# Shaping a nanobody's interface with GlpE

A tyrosine on a helix of GlpE, a thiosulfate sulfurtransferase from Psychromonas, meets a cluster of phenylalanines from the starting nanobody. Nearby, the nanobody's CDR3 loop forms hydrogen bonds with the target's backbone.

Target sequence: MSTFKLIEIAETKQRLQSEEAILVDTRDQQSFAADHVKGAFNLNNDTLKEFVDAVEFETPVFVVCYHGNSSKGVAQYLAEQGYEDTYSVEGGMTLWRELFPVESEAKL

Starting nanobody: QLQLVESGGGLVQAGGSLRLSCTASGSTGSMGWFRQGPGKEREFVAYIFVEFGFTYYADSVKGRFTISRDNAKNTLYLQMNSLKSEDTAVYYCAASIGSSYSPRVWGKGTRVTVSS

Modelled complex:
Amino acid sequence: MSTFKLIEIAETKQRLQSEEAILVDTRDQQSFAADHVKGAFNLNNDTLKEFVDAVEFETPVFVVCYHGNSSKGVAQYLAEQGYEDTYSVEGGMTLWRELFPVESEAKL
Amino acid sequence: QLQLVESGGGLVQAGGSLRLSCTASGSTGSMGWFRQGPGKEREFVAYIFVEFGFTYYADSVKGRFTISRDNAKNTLYLQMNSLKSEDTAVYYCAASIGSSYSPRVWGKGTRVTVSS
């Protein structure tokens, strides 16, 4: 049975910089636009097909939400779809924005 | 704006069962249950991906609780079996906004008390 792993924010950031990996942000579009990690993919029902079509199963996938709870469910779902190296990021964006720089979309 | 109305809480003896309901006023990408026990922080209980019916449970409730949804009624259920005193809490329904997967909107909660 495929399953996800837990990971801390600092390690997630390091791996995103050092290897071909993707950060997935499962928060609502407005929260994502207000702040997000550079390069994050905003995953939702409208973008799930695009993600699966574009991201190979071998690519490490890090899943972030608001606080690190619902990202576990999404990470588990992706693992069961075939993604071989999936993680739920502890602390979510609430903690990430306190530790490291984030981006916002300029629609404001 | 999405509104959530919980029901089904009450007093139940240890070992018993209870079914909680939560009706959503509109569509959502995910729904779930959280709970807050006396003197504790709110904790995750169960989550469902609405479109695909995928479910995920906290370890403390696996095998005892079942989350499900009636799509025609926009109603989320939590079937709680083999209840323990540790399950005593206010249970909150939660749902995501629009097509997103992370719950953000909460109901006002329904109280569950498990007596010995």

That tyrosine is the target's Y77. Residues are numbered sequentially along each chain, without an antibody scheme, and every replacement is in the binder. All structures and outcomes are computed rather than measured, reflecting how a predictive model rates each variant's interface.

## CDR2 and the helix around Y77

With F52→I, the modelled interface improves greatly. The phenylalanine rests against the target's L48 and Y77, whereas isoleucine touches only Y77. Losing a contact does not explain the gain, though a smaller side chain may fit more easily here. I52 is carried forward.

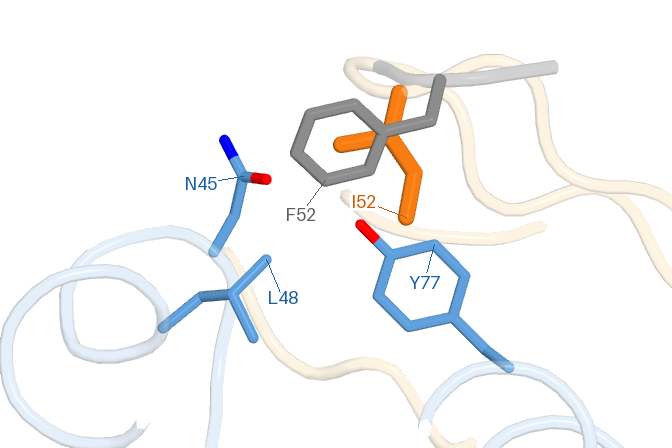
F52→I beside target residues N45, L48 and Y77, with the old side chain gray, the new one orange and the target's residues blue. Each close-up shows one of several predicted models, with close polar atoms joined by dashes; only those that persist from model to model count as bonds in the text.

Y56→F scores far below the best design so far. The tyrosine lies against the target's F4, K72, G73 and Q76, and without its hydroxyl the binder cannot be placed reliably. No hydrogen bond from that hydroxyl appears in the model, so the contacts leave the drop unexplained.

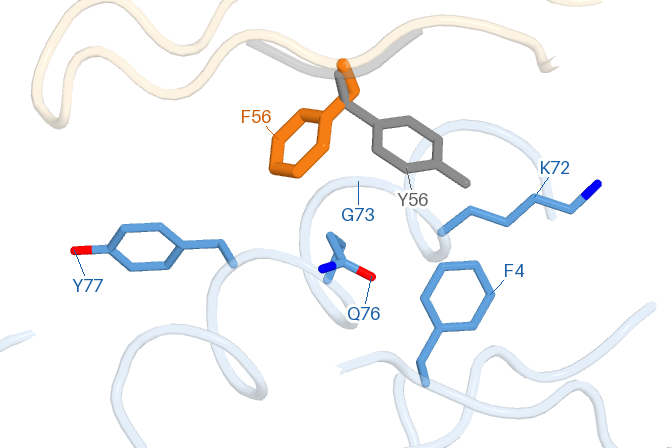
Y56→F laid onto the earlier design's pose, with target residues F4, K72, G73, Q76 and Y77.

## CDR3 between T26 and N45

With S99→Y, the modelled interface deteriorates. Tyrosine keeps the backbone hydrogen bond to the target's N45 but gives up serine's bonds to N44 and D46. Although the binder's Y101 gains a backbone bond to target T26, this polar stretch seems better served by a short side chain.

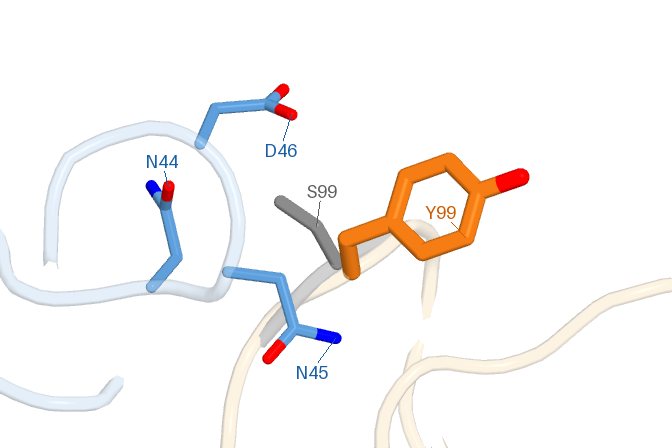
S99→Y with target residues N44, N45 and D46.

S99→H + Y101→H scores far below the best design so far. Serine bonds to the target's N44 and D46, while tyrosine sits against L43, N44, N45 and V74. The variant's placement is too uncertain to show new contacts, and the loss cannot be assigned to either histidine alone.

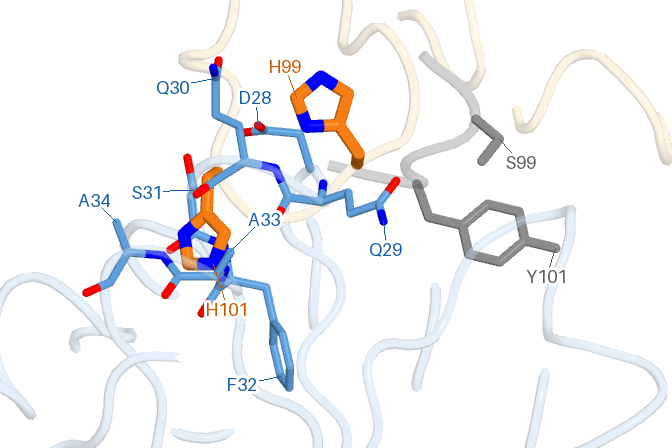
S99→H + Y101→H superimposed on the earlier design's pose, with target residues D28 through A34.

Y101→W + S102→D improves the modelled interface. Tryptophan keeps the tyrosine's contacts, reaches the target's L48 and forms a backbone bond with T26. Aspartate trades serine's side-chain bonds to T26 for one to the backbone of target Y66, keeps the bond to S70 and settles against R27 and C65. Elsewhere, the binder's S99 and S100 lose some contacts.

A larger ring can cover more nonpolar surface, and a carboxylate is a good partner for a backbone NH, so either replacement could contribute. Both are carried forward.

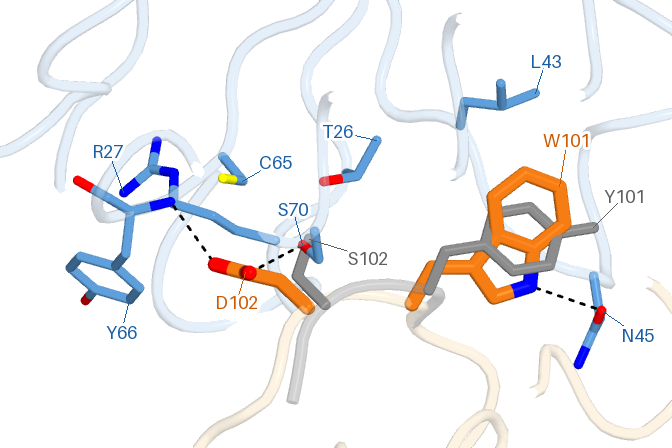
Y101→W + S102→D among target residues T26, R27, L43, N45, C65, Y66 and S70.

With D102→L, the modelled interface deteriorates sharply. Leucine still touches the target's R27 and Y66, but the hydrogen bonds to T26, Y66 and S70 disappear, as does the backbone bond from binder W101 to T26. A polar side chain here probably helps hold the loop in register.

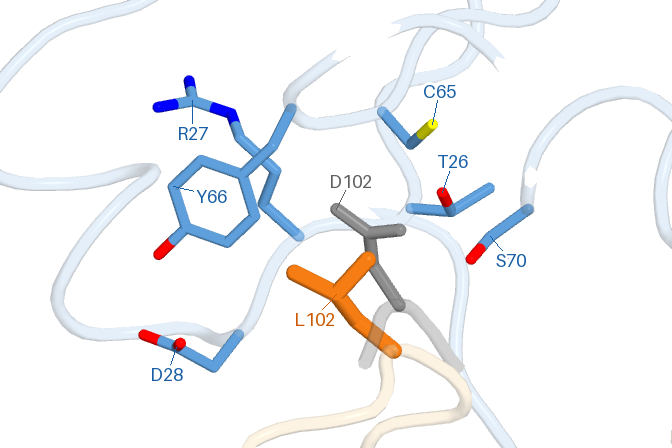
D102→L with target residues T26, R27, D28, C65, Y66 and S70.

## Around the target's K72, L43 and D28

Y56→R scores far below the best design so far. Arginine retains only the contact with target K72, losing F4, G73 and Q76, and the binder's R104 comes away from target Y66. A flexible cation is probably a poor substitute for tyrosine's flat ring, especially beside a lysine.

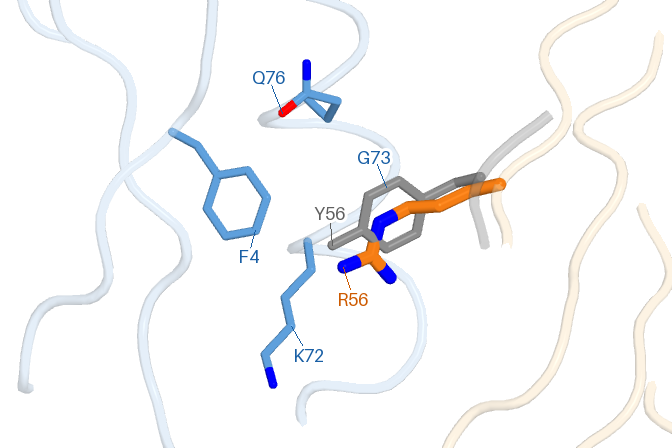
Y56→R with target residues F4, K72, G73 and Q76.

After W101→H, the modelled interface deteriorates greatly. Histidine keeps the hydrogen bond to the target's N45 but loses tryptophan's backbone bond to T26 and its packing against L43, N44, N45, L48 and V74. The binder's S99 regains a contact with target N44, yet the smaller, more polar ring probably leaves too much of this patch uncovered.

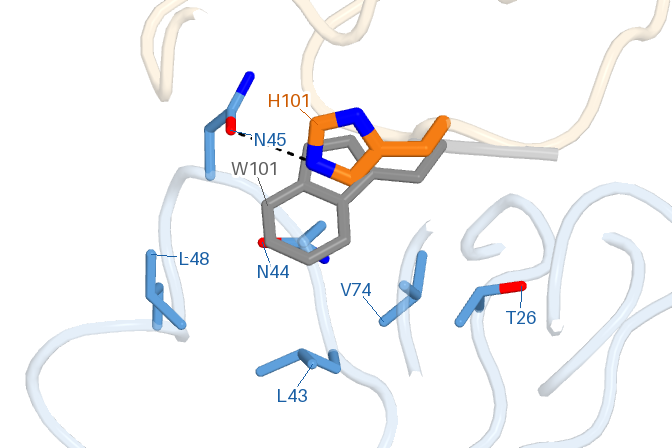
W101→H with target residues T26, L43, N44, N45, L48 and V74.

R104→D makes the modelled interface deteriorate. Contact with the target's Y66 survives, but the salt bridge to D28 is lost and an acid now sits near another acid. New contacts from the binder's Y47 and S100 do not make up the difference, suggesting that the charge pairing matters.

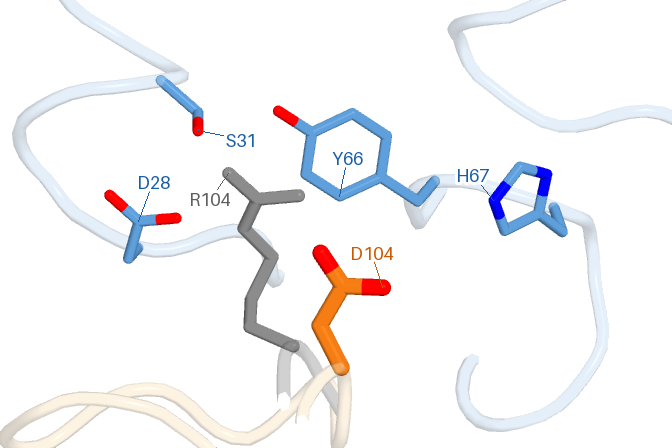
R104→D with target residues D28, S31, Y66 and H67.

## The helix face from G73 to E80

F54→L scores below the best design so far. Phenylalanine spans the target's Q76, Y77 and E80, while leucine contacts G73 and Y77. The binder's Y56 also loses target Q76, although its Y47, W101 and R104 gain contacts. Leaving Q76 and E80 uncovered may account for the cost.

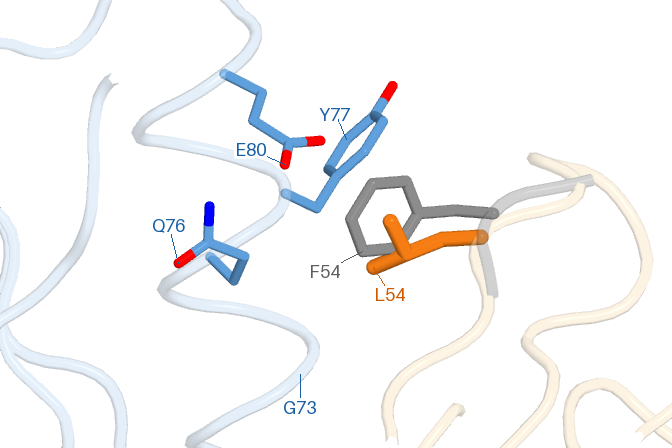
F54→L with target residues G73, Q76, Y77 and E80.

With F49→L, the modelled interface improves greatly. Phenylalanine lies over the target's G73 and V74, whereas leucine leans on Y77, and the binder's Y47 now meets target S70, G73 and V74. The smaller residue may make room for its neighbor to lie against the helix. Binder W101 loses its packing against target N45 but keeps the hydrogen bond. L49 is carried forward.

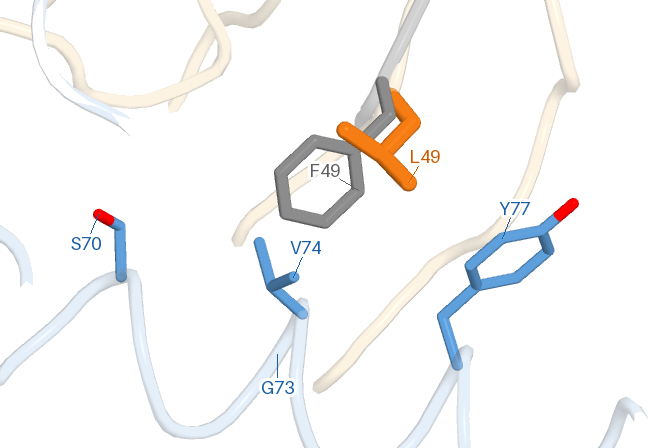
F49→L with target residues S70, G73, V74 and Y77.

F54→S + Y56→E sends the score far below that of the best design so far. The original rings together cover the target's F4, K72, G73, Q76, Y77 and E80, and without them the model finds no dependable arrangement. The earlier results at position 56 make the missing tyrosine a plausible cause, but this pair does not isolate it.

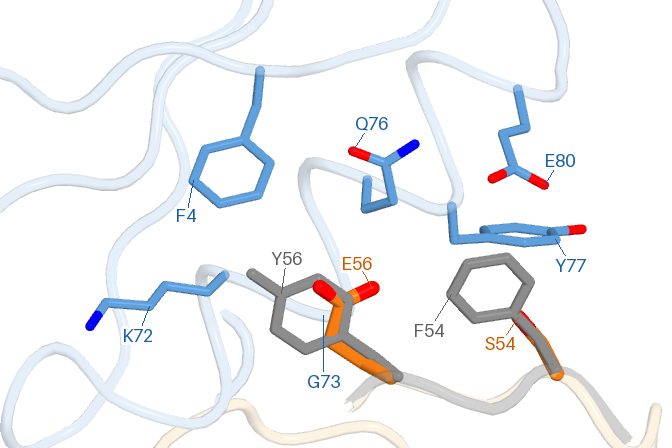
F54→S + Y56→E laid onto the earlier design's pose, with target residues F4, K72, G73, Q76, Y77 and E80.

## Acidic residues and the patch around L43

I97→V leaves the modelled interface essentially unchanged. Both side chains touch the target's D28, so isoleucine's extra carbon appears to contribute little. The best design so far keeps I97.

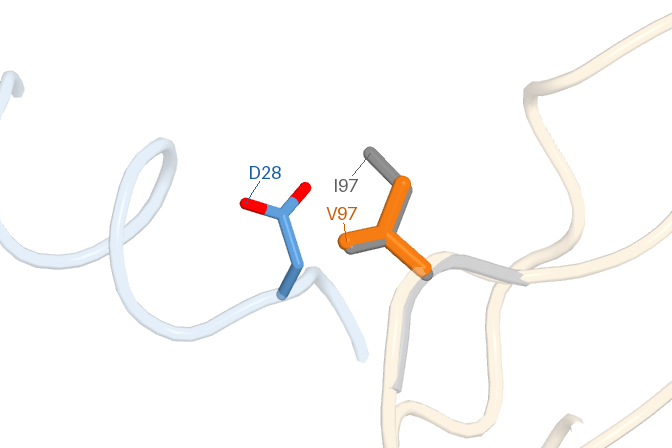
I97→V beside target residue D28.

F54→N scores about level with the best design so far. Asparagine stays against the target's Y77, gives up Q76 and replaces packing on E80 with a hydrogen bond, while binder W101 regains its packing against target N45. Since leucine loses E80 and fares worse in an earlier background, engaging that glutamate may matter more than having a ring. F54 stays.

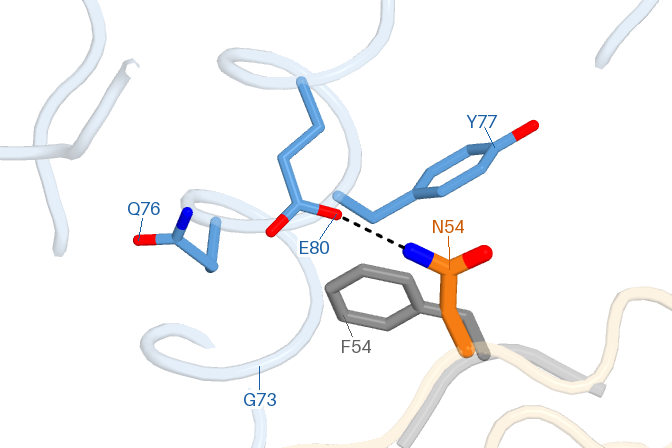
F54→N with target residues G73, Q76, Y77 and E80.

With S99→W, the modelled interface deteriorates severely. Serine bonds to the target's D46 and, through its backbone, to N45, while the tryptophan variant yields no trustworthy pose. As with tyrosine here, a bulky ring probably cannot reproduce serine's close polar fit.

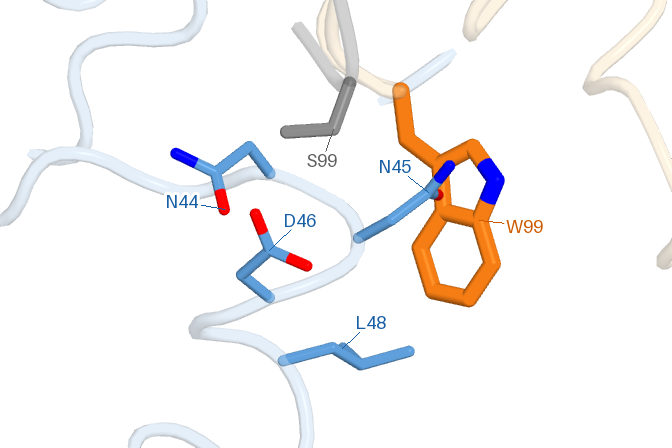
S99→W superimposed on the earlier design's pose, with target residues N44, N45, D46 and L48.

I97→R + W101→L scores below the best design so far. Where isoleucine rests on the target's D28, arginine only grazes it and forms no salt bridge. Leucine keeps the backbone bond to target T26 and the contacts with L43, N44 and V74, but loses L48, Y77 and the hydrogen bond to N45. That smaller footprint could explain the decline, though the two effects cannot be separated.

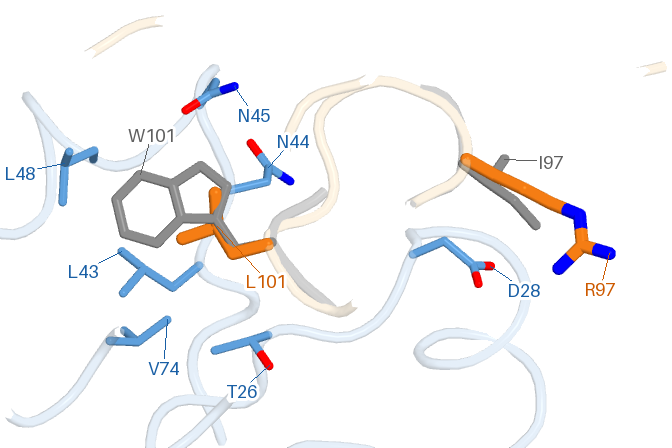
I97→R + W101→L with target residues T26, D28, L43, N44, N45, L48 and V74.

## The whole interface

The best design overall carries F49→L + F52→I + Y101→W + S102→D. It scores far above the starting nanobody, and its interface is predicted with confidence.

Final nanobody: QLQLVESGGGLVQAGGSLRLSCTASGSTGSMGWFRQGPGKEREFVAYILVEIGFTYYADSVKGRFTISRDNAKNTLYLQMNSLKSEDTAVYYCAASIGSSWDPRVWGKGTRVTVSS

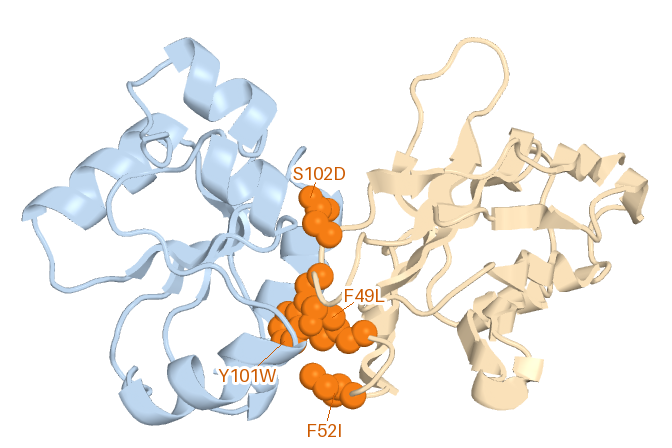
The whole final complex, with the target pale blue, the binder pale orange and the side chains that differ from the start as orange spheres.

Against the target's helix, the predictions favor aliphatic side chains over phenylalanine at binder positions 49 and 52, both resting on target Y77, and tyrosine at position 56 beside target F4 and K72. Position 54 accepts phenylalanine or asparagine, each of which reaches the target's Y77 and E80.

In CDR3, they favor a small polar serine at 99, a large aromatic tryptophan at 101, a hydrogen-bonding aspartate at 102 and an arginine at 104 to pair with target D28. Isoleucine and valine serve about equally at 97. The choices to avoid are bulky rings at 99, histidine at 101, leucine at 54 or 102, an acid at 104, and even a conservative replacement of Y56.